# Mutating a minibinder against an oligoketide cyclase

The binder covers a surface of an oligoketide cyclase from Parvularculaceae where strands, loops and a helical stretch meet. Aromatic and aliphatic side chains fill the middle of this surface, and charged ones line its rim. The 68-residue minibinder lies against it mainly through its first helix, with some help from its third.

Target sequence: MGHHQERTFVPFTPTQMFDLVAAVEDYPRFIPWIEALRVKERKAEHLVADMIVKYTIFRESFRSRVALDRPNMAIDVDYIRGPLKSLSNHWRFEKEPNGCTIDFCIDFEFKNPLLQTVANQLIDKAFRRLSSAFTDEAHRRYQPIAATASKTA

Starting binder: DDPEDDLREFRFFMAIFNPILQDMFNALNGDDDDEDDDSDDDFDEDDLEVLKKFLKAMKKIMKKMKKQ

All structures and effects described here come from computation, not from experiment. Each round mutates the best design so far and is judged against it.

## Round 1: N18G

Asn18, in the binder's first helix, rests against target Tyr55. Against the starting design, the N18G variant wins on predicted affinity. Glycine only grazes Tyr55, while binder Phe17 gains target Ile123 and binder Arg8 loses target Pro83. Removing the side chain may let the helix settle more comfortably. N18G is carried forward.

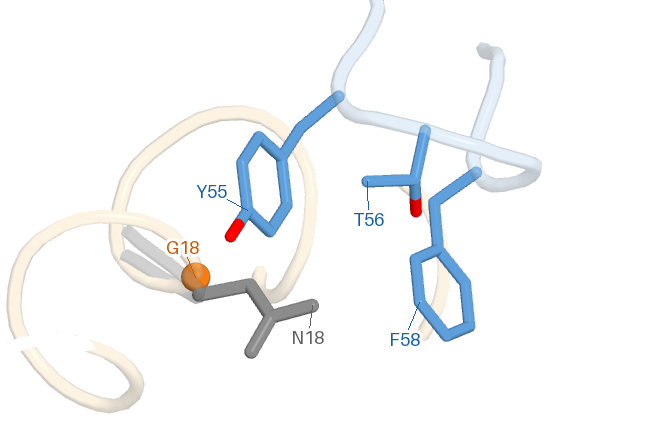
N18G near target Tyr55, Thr56 and Phe58, with the old side chain gray, the new one orange and target residues blue. These views use one predicted model apiece and draw its polar contacts as dashes; only those that persist from model to model count as bonds in the text.

## Round 2: D37F and K53L

Binder Asp37 sits in a loop without lasting target contact, and Lys53, in the third helix, brushes target Thr117 and Val118. In the model, these mutations make the binder superior to the best design so far. Phe37 also stays clear of the target, and Leu53 touches it just as lightly, so the contacts do not explain the gain. Both mutations are kept.

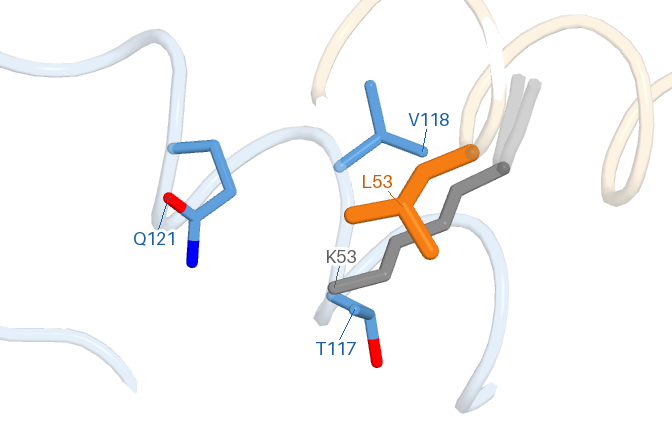
K53L beside target Thr117, Val118 and Gln121.

## Round 3: R8S and E9A

Binder Arg8 forms a salt bridge with target Glu60 and hydrogen-bonds to the backbone of Ser61. Binder Glu9 lies against target Phe110, Lys111 and Leu115 and hydrogen-bonds to the backbone of Lys111 and Asn112. Under R8S and E9A, the interface is predicted to weaken. Ser8 only skims Glu60 and Pro83, and Ala9 retains just Phe110. The short side chains probably cannot reach their polar partners, and the pair is dropped.

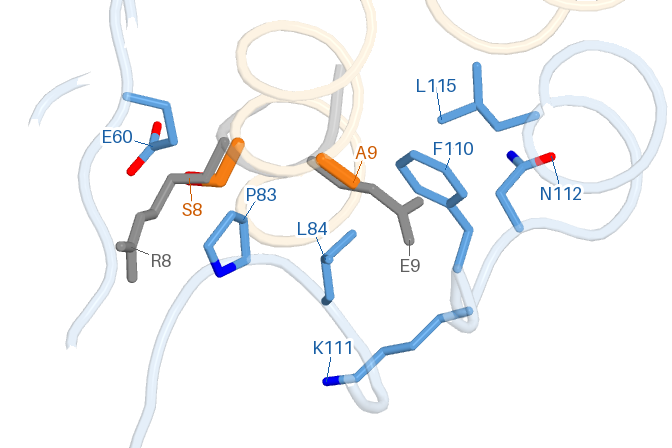
R8S and E9A with target Glu60, Pro83, Phe110, Lys111, Asn112 and Leu115.

## Round 4: I20S and Q22K

Binder Ile20 nestles against target Lys125, Ala126 and Arg129, while Gln22 grazes target Tyr55. For binding, the pair is predicted to be harmful. Lys22 remains peripheral, and Ser20 touches only target Leu122. Among other shifts, binder Asp47 loses its salt bridge to target Lys125. Serine likely underfills the isoleucine's space, though neither mutation is tested alone. Both are discarded.

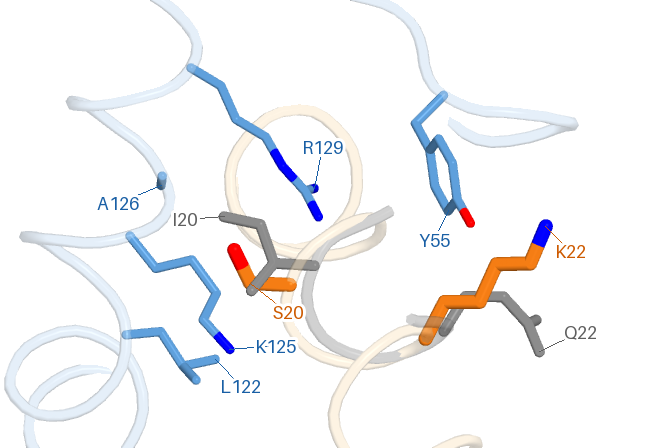
I20S and Q22K with target Tyr55, Leu122, Lys125, Ala126 and Arg129.

## Round 5: D36A

Asp36 lies in a binder loop, with no persistent target contact. Against the best design so far, D36A roughly ties on predicted affinity. Alanine is equally uninvolved, although binder Arg11 slips off target Arg59. This charge seems to matter little, and the mutation is not adopted.

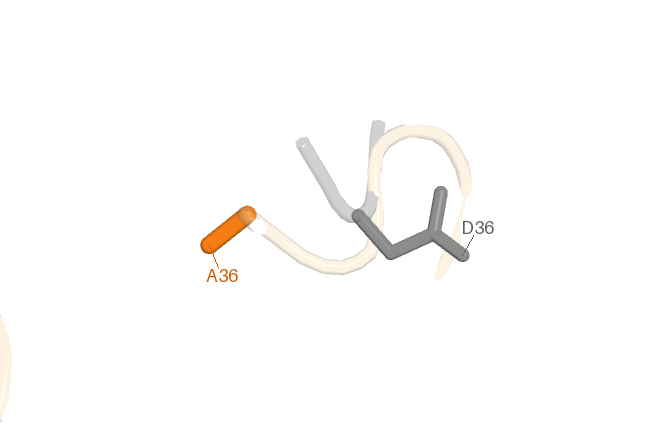
D36A, with the old binder laid onto the new pose and no target residue near enough to draw.

## Round 6: E9Y and Q22F

Binder Glu9 bonds to the target backbone at Lys111 and Asn112, and Gln22 lightly touches target Tyr55. These mutations are expected to make the binder inferior to the best design so far. Tyr9 leans on target Pro83 and Lys111 without those hydrogen bonds, and Phe22 adds no firm contact. Aromatic bulk seems a poor substitute for the carboxylate, and neither mutation stays.

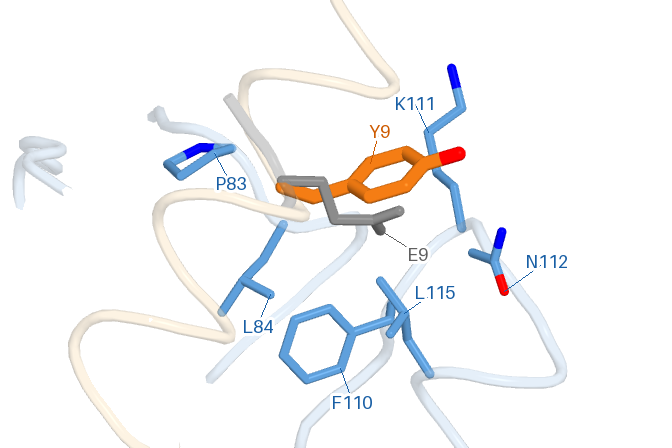
E9Y among target Pro83, Phe110, Lys111, Asn112 and Leu115.

## Round 7: G18R and L21N

Binder Gly18 just meets target Tyr55, and Leu21 sits against target Leu122. Under G18R and L21N, the predicted interface becomes far weaker. The binder cannot be placed reliably, so its new contacts are unknown. Arginine may crowd Tyr55, asparagine may spoil a hydrophobic contact, or both. The pair is rejected.

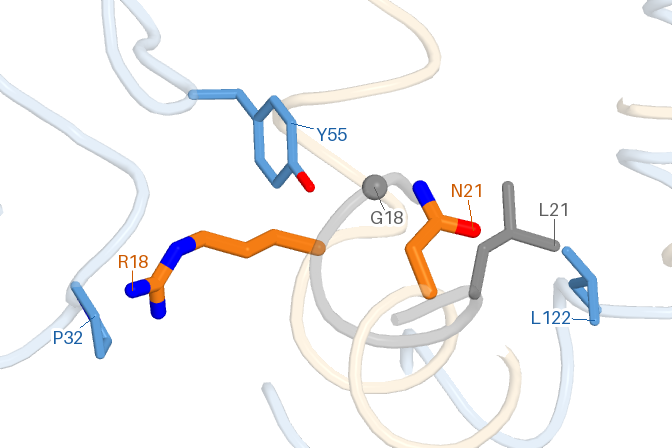
G18R and L21N near target Pro32, Tyr55 and Leu122.

## Round 8: E9A

Binder Glu9, which lies along target Phe110, Lys111 and Leu115, now changes alone. E9A is computed to harm binding. Alanine makes only glancing contact with target Pro83, Phe110 and Leu115, and the backbone hydrogen bonds vanish. A carboxylate is well suited to accepting bonds from a loop's backbone amides, which plausibly explains the cost. Glu9 stays.

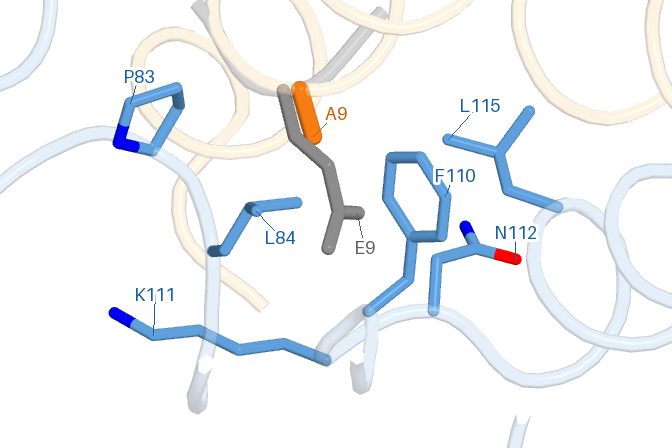
E9A facing target Pro83, Phe110, Lys111, Asn112 and Leu115.

## Round 9: F10Y and I61T

Binder Phe10 touches target Phe58 and Leu115, and Ile61, in the third helix, also meets Leu115. Against the best design so far, this variant loses on predicted affinity. Tyr10 keeps only Phe58, Thr61 disengages, and other binder contacts with target Leu114 and Leu122 fall away. Added hydroxyl groups probably suit this oily patch poorly. Both mutations are dropped.

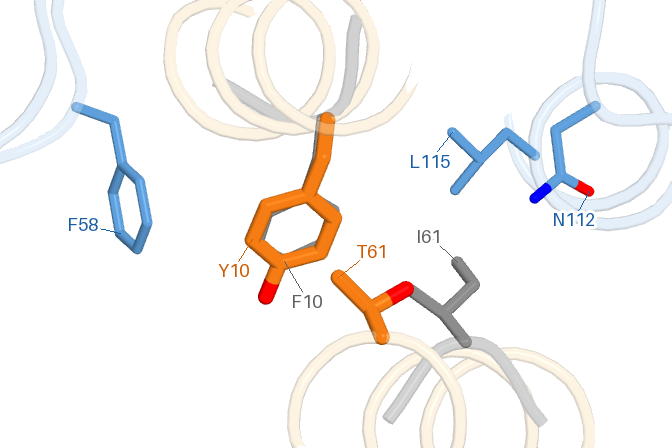
F10Y and I61T around target Phe58, Asn112 and Leu115.

## Round 10: I16L and A57I

Binder Ile16 fits against target Trp33 and Val53, and Ala57 against target Leu114. The pair is predicted to leave the binder inferior to the best design so far. Leu16 merely brushes Trp33 and Ala126. Ile57 adds target Leu115 and binder Leu53 draws closer, but binder Phe54 loses target Val118. Shape appears to matter even among hydrophobic residues. Neither mutation is kept.

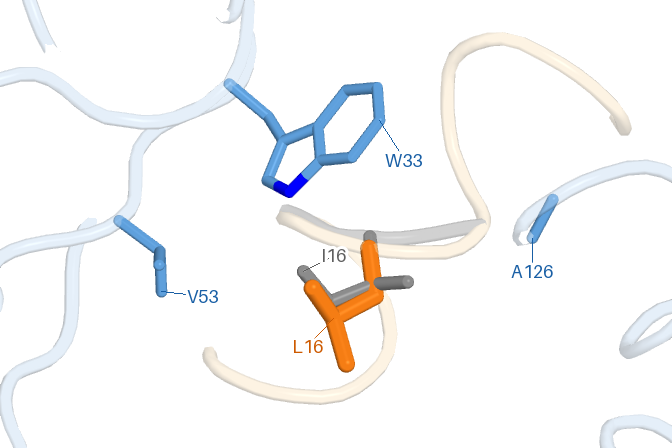
I16L beside target Trp33, Val53 and Ala126.

## Round 11: R8H

Binder Arg8 engages both target Glu60 and the Ser61 backbone. Under R8H, the modelled interface becomes weaker. Histidine hydrogen-bonds to Glu60, but the salt bridge and backbone bond are gone. Being shorter and mostly neutral, it likely lacks the reach and charge this site favors. Arg8 stays.

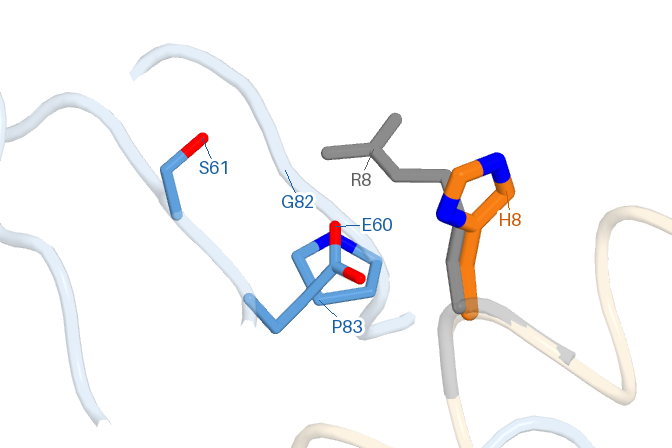
R8H near target Glu60, Ser61, Gly82 and Pro83.

## Round 12: E9D and D47E

Binder Glu9 bonds to the backbone of target Lys111 and Asn112, and Asp47 pairs with target Lys125. For binding, these swaps are predicted to be detrimental. Both new residues keep the same partners, so the contacts offer no explanation. Altered side-chain length might strain the geometry at either site. The pair is set aside.

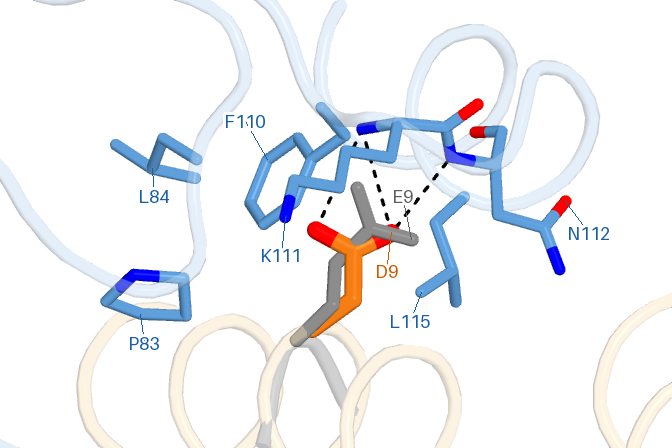
E9D with target Phe110, Lys111, Asn112 and Leu115.

## Round 13: V50L and A57G

In the binder's third helix, Val50 touches target Gln121 and Leu122, and Ala57 touches target Leu114. The variant trails the best design so far in predicted affinity. Leu50 additionally reaches target Thr117 and Val118, but Gly57 scarcely meets Leu114, and binder Lys60 and Ile61 lose hold of Leu114 and Leu115, respectively. The helix may shift or loosen. Both mutations are discarded.

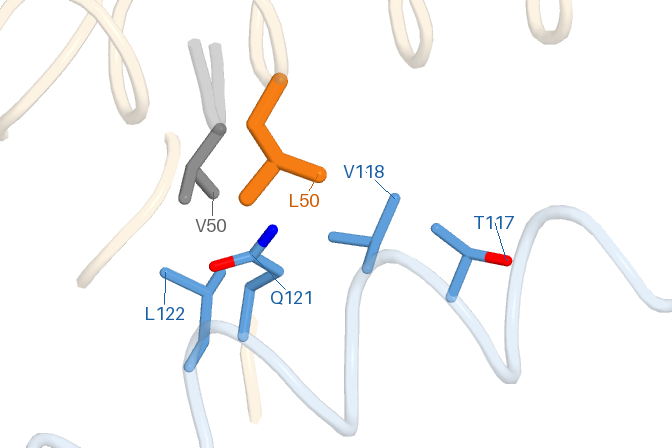
V50L against target Thr117, Val118, Gln121 and Leu122.

## Round 14: D5Y and Q22V

Binder Asp5 now only grazes target Lys111, as Gln22 does target Tyr55. These mutations are expected to make an inferior binder. Yet Tyr5 hydrogen-bonds to the backbone of target Gly82, Pro83 and Leu84, and Val22 settles onto Tyr55. Binder Arg11 does lose target Arg59, but the contacts do not clearly account for the result. Neither mutation is retained.

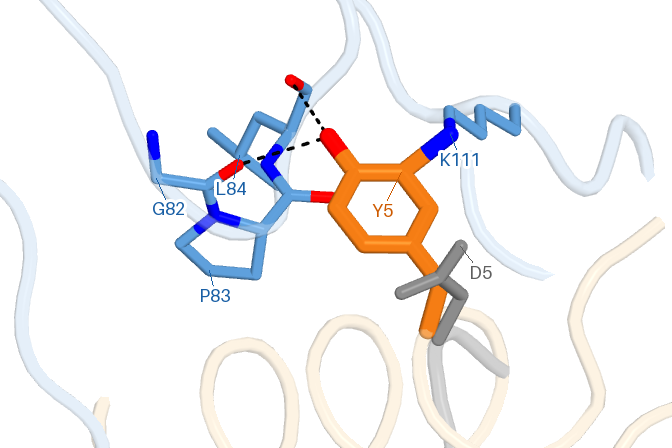
D5Y beside target Gly82, Pro83, Leu84 and Lys111.

## Round 15: V50T and K60D

Binder Val50 lies against target Gln121 and Leu122, and Lys60 against target Leu114. Under V50T and K60D, the interface is predicted to strengthen. Threonine, shaped much like valine, keeps the same partners, while Asp60 trades Leu114 for a hydrogen bond to target Asn112. That bond may help, although the two effects cannot be separated. Both mutations are carried forward.

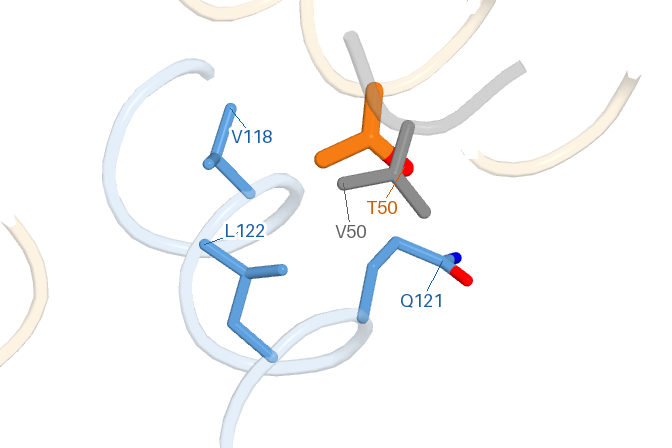
V50T next to target Val118, Gln121 and Leu122.

## Round 16: R8S and E9A

In the updated binder, Arg8 still pairs with target Glu60, and Glu9 still bonds to the backbone of target Lys111 and Asn112. The double mutation is again computed to be harmful. Ser8 manages a hydrogen bond to Glu60, but Ala9 holds only target Phe110, and binder Phe17 loses target Ile123. Serine's bond apparently cannot replace what is lost, and the pair is dropped.

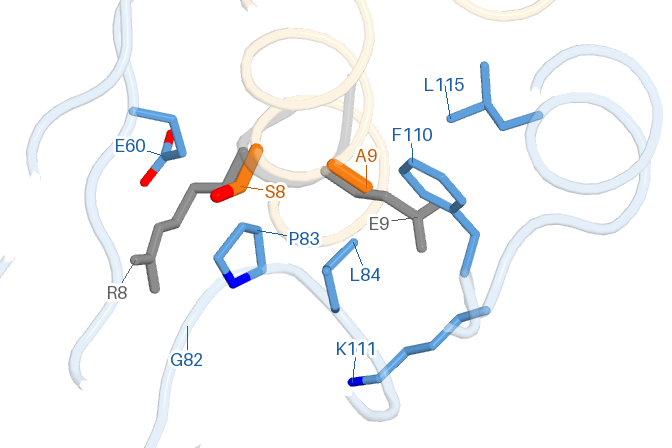
R8S and E9A with target Glu60, Pro83, Phe110, Lys111 and Leu115.

## Round 17: D5F

Binder Asp5 makes faint contact with target Lys111. Against the best design so far, D5F loses on predicted affinity. Phe5 covers target Pro83, Leu84 and Lys111, while binder Phe10 loses target Phe58 and binder Arg11 loses its hold on target Arg59. As with tyrosine, a ring here may unsettle the helix or sacrifice a useful negative charge near Lys111. Asp5 stays.

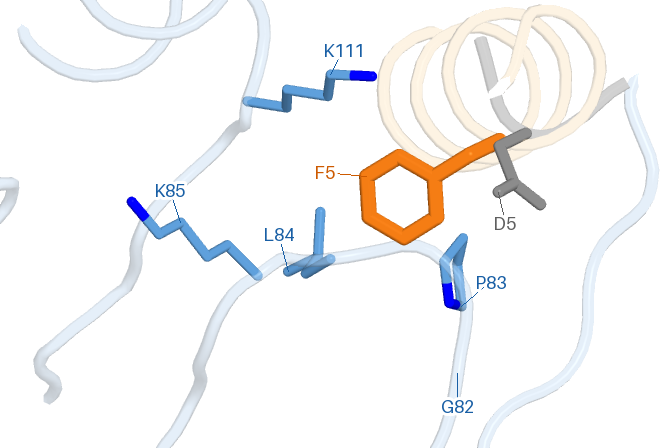
D5F beside target Gly82, Pro83, Leu84, Lys85 and Lys111.

## The final design

The best design overall comes from round 15 and carries N18G, D37F, V50T, K53L and K60D. Its interface is modelled with confidence, and it is predicted to bind far better than the start.

Final binder: DDPEDDLREFRFFMAIFGPILQDMFNALNGDDDDEDFDSDDDFDEDDLETLKLFLKAMKDIMKKMKKQ

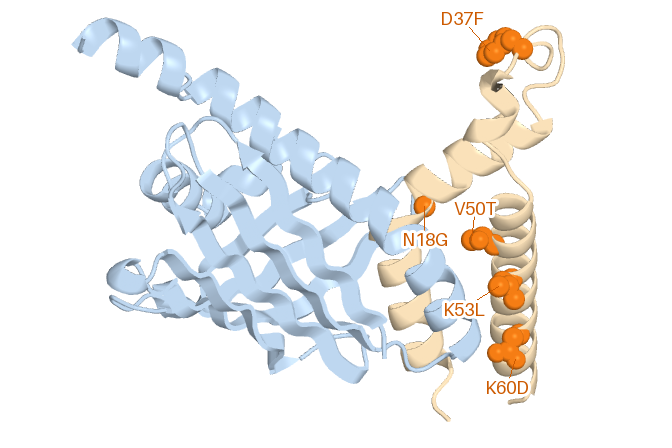
The final complex, with the target pale blue, the binder pale orange and side chains that differ from the start as orange spheres.

## What this target wants

The predictions favor a hydrophobic face on the binder's first helix. Phe12, Phe13 and Phe17, never mutated here, surround target Phe110. Beside them, the predictions support phenylalanine at binder position 10, isoleucine at 16 and 20, and leucine at 21, though each is changed only alongside another residue. Glycine is preferred to asparagine at 18.

At the rim, single mutations support binder Arg8, opposite target Glu60, and binder Glu9, against the target backbone at Lys111 and Asn112. Binder Arg11, Asp23 and Asp47 add salt bridges to target Glu60, Arg129 and Lys125, respectively. On the third helix, the favored design places Thr50, Phe54, Ala57 and Ile61 along the target's helical stretch, with Asp60 reaching target Asn112.

The predictions argue against shortening or neutralizing binder positions 8 and 9, putting an aromatic ring at 5, or making the hydrophobic face more polar. Extra contacts at one position are worth little if the neighboring residues lose theirs.